Researcher: The target is a virulence factor domain-containing protein from a Chloroflexota bacterium, possibly just one domain of it.

Target sequence: MTTYQMLTWHGIPTGVKAKDEHGEARQNLPIRFQAAVDAVATAVGHTETTAYLAGWQWSEPAERDGSAEEVARAVADELVAEYSPERIKALRHEIEQRLRVDADH

Starting design, a 91-residue minibinder: GSYEEEMEKYKKIIEKISKKYGLNLRFVDLEELMSRKFKKQPPPTKEQKKILKKAYEAVKNAPNFVLQIILPGGGSIYVPRAELKKIAEEQ

What is the site like?

Modeller: It spans helices and strands. The target presents hydrophobic side chains at L7, Y52, L53, W56 and W58, along with polar groups such as T14, R26, D38 and T49. All structures and binding outcomes here are computed rather than measured.

Researcher: Each round mutates the running best, initially the starting design. How does L30→E compare?

Modeller: It probably underperforms. L30, in the binder's second helix, rests against target W56. Glutamate keeps that contact and reaches target L7, but putting a charge among hydrophobic groups is likely costly.

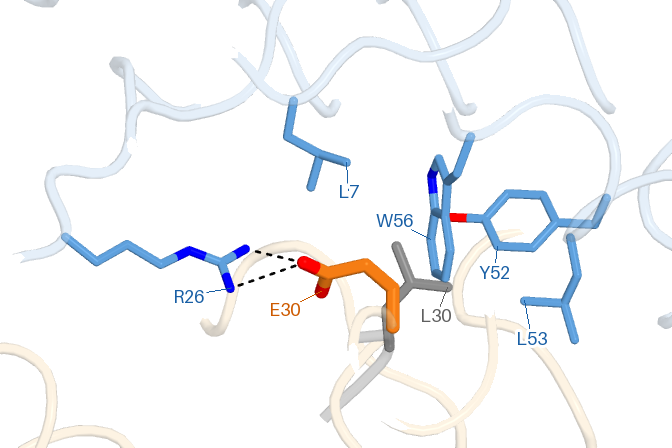
L30→E near target L7 and W56, with the old side chain gray, the new one orange and target residues blue. Each close-up shows one of several predicted models, with close polar atoms joined by dashes; the text counts only contacts that most of the models share.

Researcher: Give me a call on N64→G: keep, cut or indifferent?

Modeller: Indifferent; predicted binding is flat, so N64 stays. This binder loop position loses its hydrogen bond to target T14 but retains a backbone hydrogen bond with target Q34. The side chain seems dispensable at this stage.

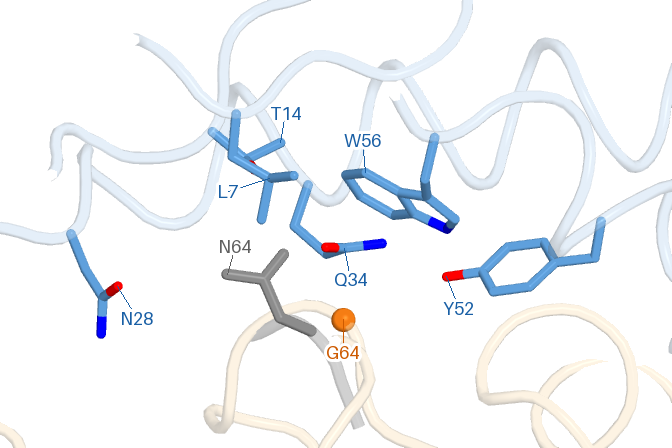
N64→G with target T14, N28 and Q34.

Researcher: Does K60→Y make the binder stickier?

Modeller: No, it is predicted to be about equally sticky, and isn't adopted. Lysine and tyrosine both only graze target I31 from this loop, so the ring apparently has little to engage.

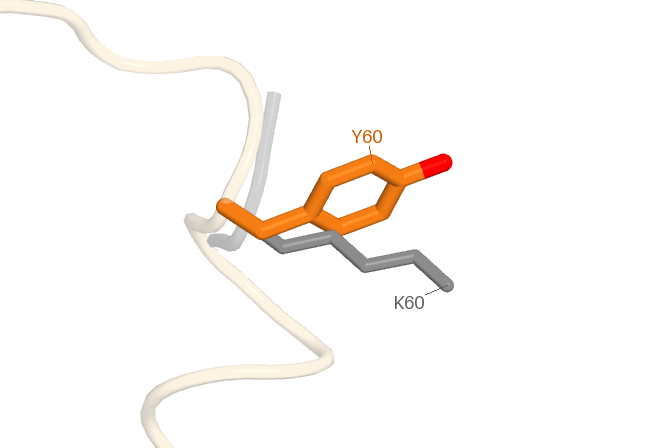
K60→Y, with no target residue close enough to be drawn.

Researcher: Does the R81→E variant lose affinity?

Modeller: Yes, the model predicts a loss. R81, in the binder's fourth helix, lies against target Q34 and forms a salt bridge with target D38. Glutamate puts a negative charge beside that aspartate, and repulsion is the likely penalty. Binder K85 picks up a bridge to D38, but binder N64 loses its backbone bond to target Q34.

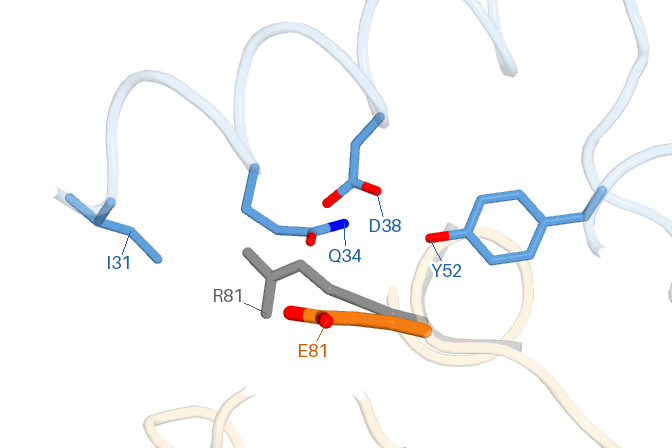
R81→E beside target Q34 and D38.

Researcher: Would L33→R + N64→Q tighten or loosen the grip?

Modeller: Loosen it, by prediction. In the binder's second helix, L33 meets target L53, which arginine scarcely reaches. Glutamine at 64 leans on target W56 but gives up the hydrogen bonds to target T14 and Q34. Either change could be responsible.

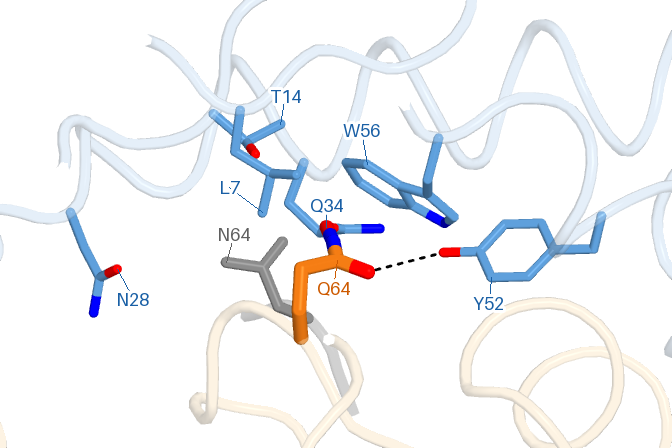
N64→Q among target T14, Q34 and W56.

Researcher: True or false: V66→M makes a weaker binder.

Modeller: False; it is predicted to be far stronger and becomes the running best. Valine, on the binder's second strand, hardly reaches target L53. The longer, flexible methionine settles against target T49 and L53, plausibly filling a gap with nonpolar surface. Binder N64 also gains contact with target L7, and binder A82 with target D38.

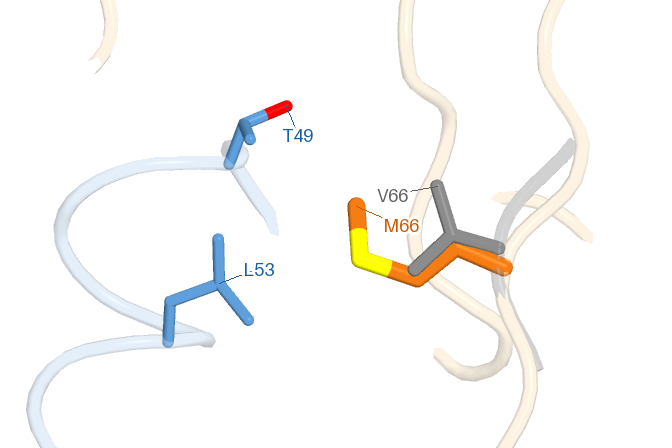
V66→M next to target T49 and L53.

Researcher: Evaluate Y3→E + E31→D against the design carrying M66.

Modeller: It probably underperforms by a wide margin. Y3, in the binder's first helix, lies against target R26 and N28 and hydrogen-bonds to R26. Glutamate swaps this for hydrogen bonds to target Q27 and N28. E31, in the second helix, forms salt bridges with target K17 and R26 and touches target W58, whereas the shorter aspartate keeps only the R26 bridge. Losing the ring and losing reach may both matter.

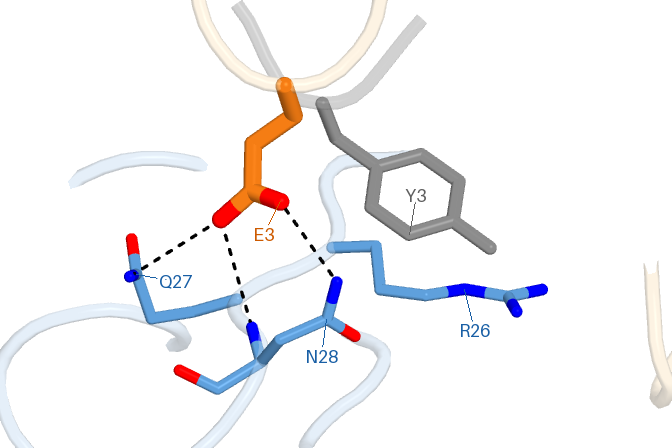
Y3→E with target R26, Q27 and N28.

Researcher: Keep or cut Y3→W + E31→R?

Modeller: Cut; predicted binding worsens sharply. Tryptophan still covers target R26 and N28, but without tyrosine's hydrogen bond. Arginine pairs with target E24, yet abandons both earlier salt bridges and brings positive charge close to R26. The reversal looks unfavorable, though its effect can't be separated from tryptophan's.

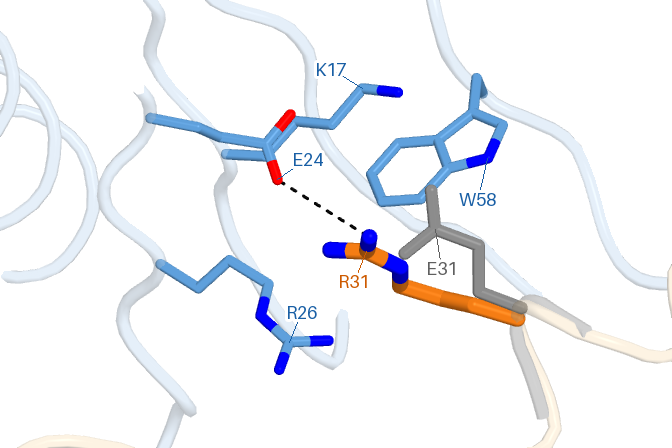
E31→R among target K17, E24, R26 and W58.

Researcher: Is the binder stickier with Q41→P?

Modeller: No, it is expected to be less sticky. Q41 hydrogen-bonds to target T49 from a binder loop, while proline makes no lasting contact. That missing bond, or proline's constraint on the backbone, could explain it.

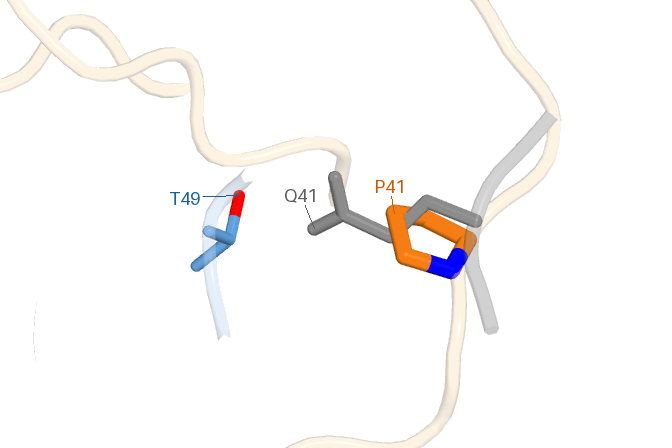
Q41→P near target T49.

Researcher: Does F38→Y + N61→F lose affinity?

Modeller: Yes, a great deal in the model. Both are binder loop positions. F38 sits against target T49 and L53, but tyrosine keeps only T49, perhaps because its hydroxyl displaces the ring. Position 61 merely brushes target I31 either way. The contacts point toward 38 without isolating it.

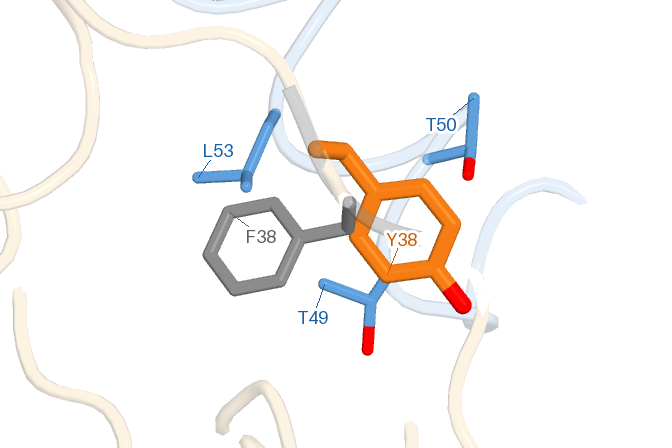
F38→Y beside target T49 and L53.

Researcher: Would N64→Q + E83→R tighten or loosen the hold?

Modeller: It is predicted to loosen. Glutamine keeps asparagine's contacts with target L7, T14 and Q34 and adds others, including target N28 and W56. Position 83, in the binder's fourth helix, touches target T47 before and after. Binder M34 does lose target W58, but the contacts offer no clear explanation. A busier interface need not be a better one.

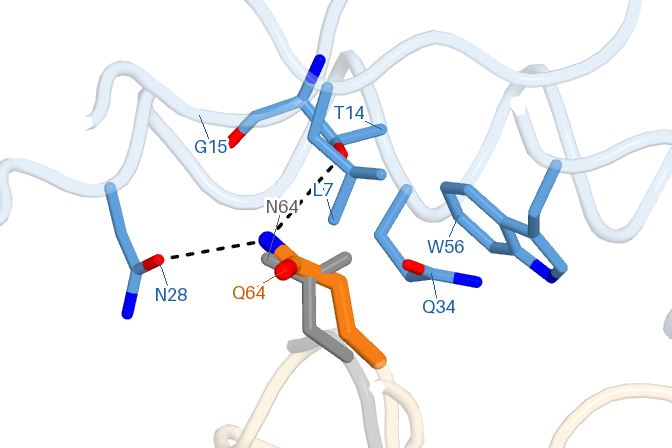
N64→Q surrounded by target L7, T14, N28, Q34 and W56.

Researcher: True or false: Q41→E + E83→K weakens binding.

Modeller: False; predicted binding strengthens, and both mutations enter the running best. E41 preserves the hydrogen bond to target T49. K83 stays against target T47 and adds a salt bridge with target E48, while binder K86 leaves T47. Replacing an acid with a base near E48 makes chemical sense, but neither mutation is tried alone, and the previous pair fares worse with arginine there.

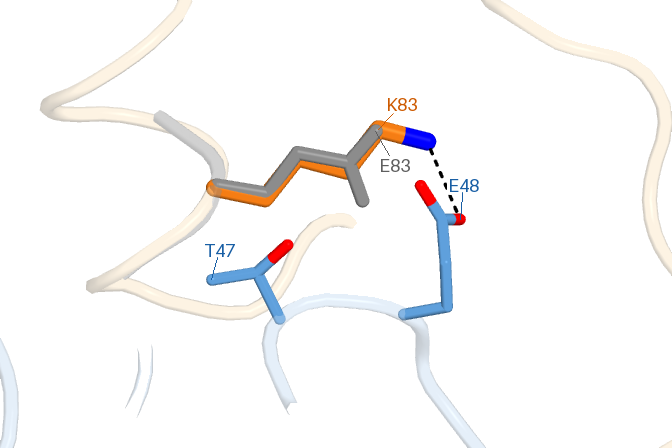
E83→K with target T47 and E48.

Researcher: How does M34→W compare with that running best?

Modeller: It probably underperforms, and heavily. M34, in the binder's second helix, nestles among target L7, W56, Q57 and W58. Tryptophan touches them all too, but binder P63 loses target I31 and Q34, and binder N64 loses its bond to the target's T14 backbone. The bulky ring may shift the binder enough to disturb that loop.

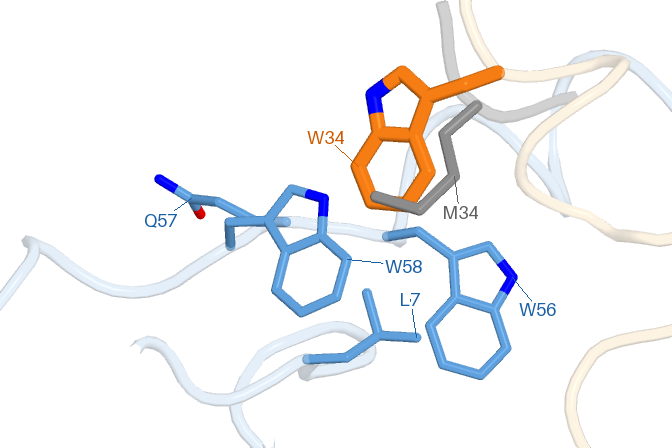
M34→W amid target L7, W56, Q57 and W58.

Researcher: What's your call on L30→A?

Modeller: Cut; computed binding is far worse. Alanine loses target W56 and only skims target Y52 and L53, probably leaving a cavity. Binder E31 also loses its bridge to target K17, and binder P63 slips off target I31 and Q34.

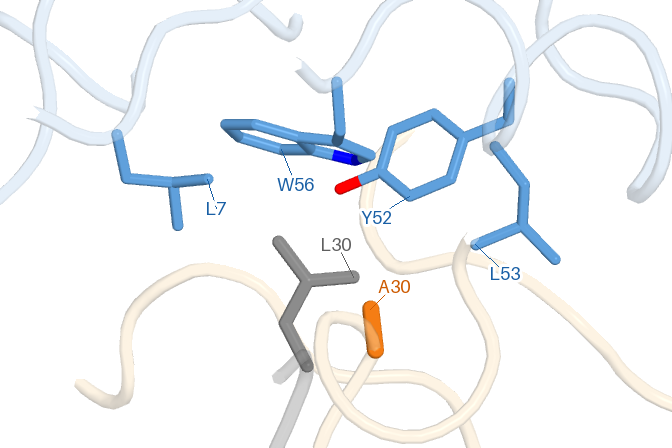
L30→A near target Y52, L53 and W56.

Researcher: Does M34→R make it stickier?

Modeller: No, far less sticky, by prediction. Arginine touches target W56 and hydrogen-bonds to its backbone, but lets go of target L7, Q57 and W58. Binder N64 loses hydrogen bonds as well. Taken with tryptophan, this suggests the pocket prefers a slender, uncharged side chain.

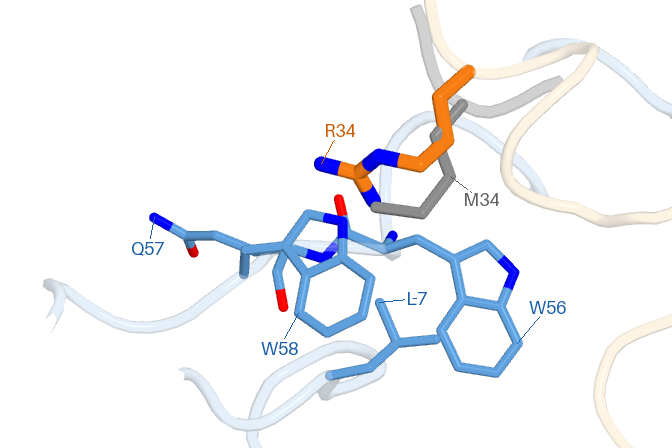
M34→R with target L7, W56, Q57 and W58.

Researcher: Does L30→F give up affinity?

Modeller: Yes, the predicted loss is large. Phenylalanine meets target L7 and W58 instead of W56, while binder E31 loses target K17 and binder M34 loses target Q57. Charged, smaller and larger replacements all fare worse, so leucine's shape seems to matter along with its hydrophobicity.

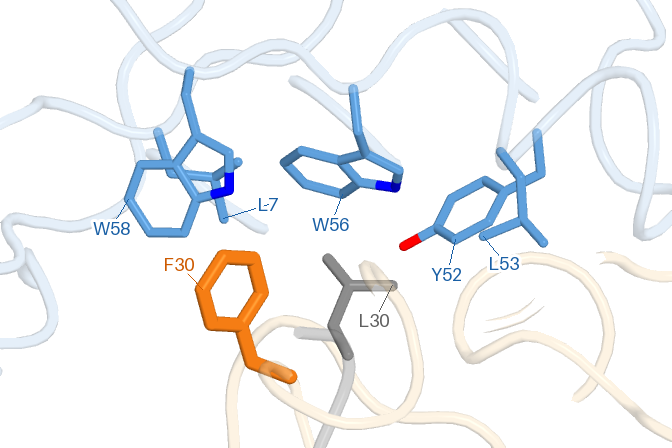
L30→F among target L7, W56 and W58.

Researcher: Would P63→A tighten or loosen the grip?

Modeller: Tighten it, the model says, so A63 joins the running best. Proline in this binder loop touches target N28, I31 and Q34, and alanine keeps only Q34. The contacts don't explain the gain, though a freer backbone might help neighboring N64 settle.

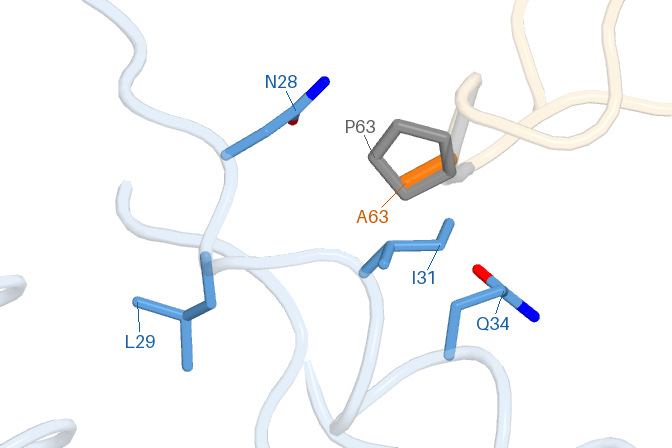
P63→A near target N28, I31 and Q34.

Researcher: True or false: E31→D + M66→V makes a weaker binder.

Modeller: True, it is predicted to be weaker, so E31 and M66 stay. Aspartate keeps the bridge to target R26 and hydrogen-bonds to target W58, but loses target K17. Methionine by now lies against target Y52 and L53, whereas valine has no stable contact, and binder L33 loses L53 too. The result fits methionine's earlier benefit, though aspartate may contribute to the drop.

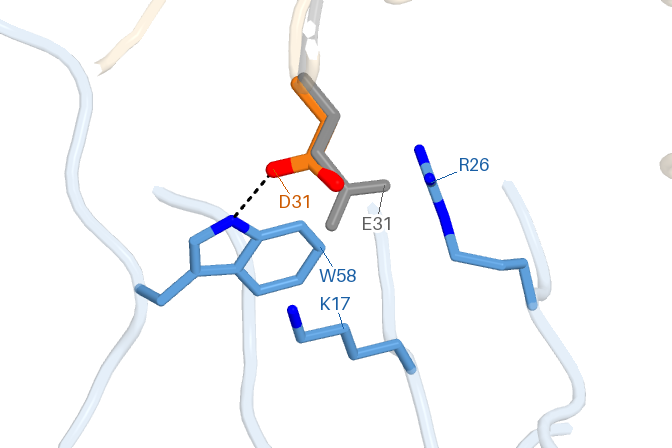
E31→D with target K17, R26 and W58.

Researcher: Which design is best overall?

Modeller: The one carrying Q41→E + P63→A + V66→M + E83→K. It is predicted to bind far better than the start, with a confidently modelled interface.

Final design: GSYEEEMEKYKKIIEKISKKYGLNLRFVDLEELMSRKFKKEPPPTKEQKKILKKAYEAVKNAANFMLQIILPGGGSIYVPRAKLKKIAEEQ

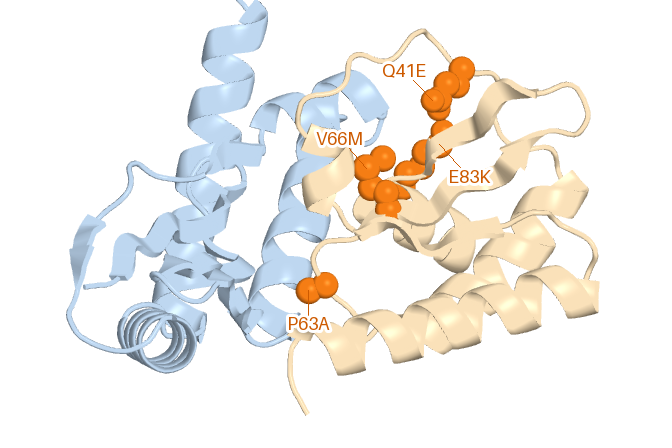
The final complex, with the target pale blue, the binder pale orange and side chains that differ from the start as orange spheres.

Researcher: So what does this target want from a binder?

Modeller: The predictions favor closely fitted nonpolar side chains: binder L30 against target W56, M34 among target L7, W56, Q57 and W58, and M66 reaching target Y52 and L53. Binder L33 and F38 also cover L53, though the evidence for them comes from paired mutations.

Around that core they favor complementary polar groups, with binder R81 facing target D38 and, again from paired mutations, E31 bridging target K17 and R26 and Y3 against R26. Alanine is preferred to proline at binder position 63. E41 and K83 help as a pair, although their bonds to target T49 and E48 don't persist in the final model.

They disfavor charge or bulky rings at binder positions 30 and 34, alanine at 30, proline at 41 and an acid facing target D38.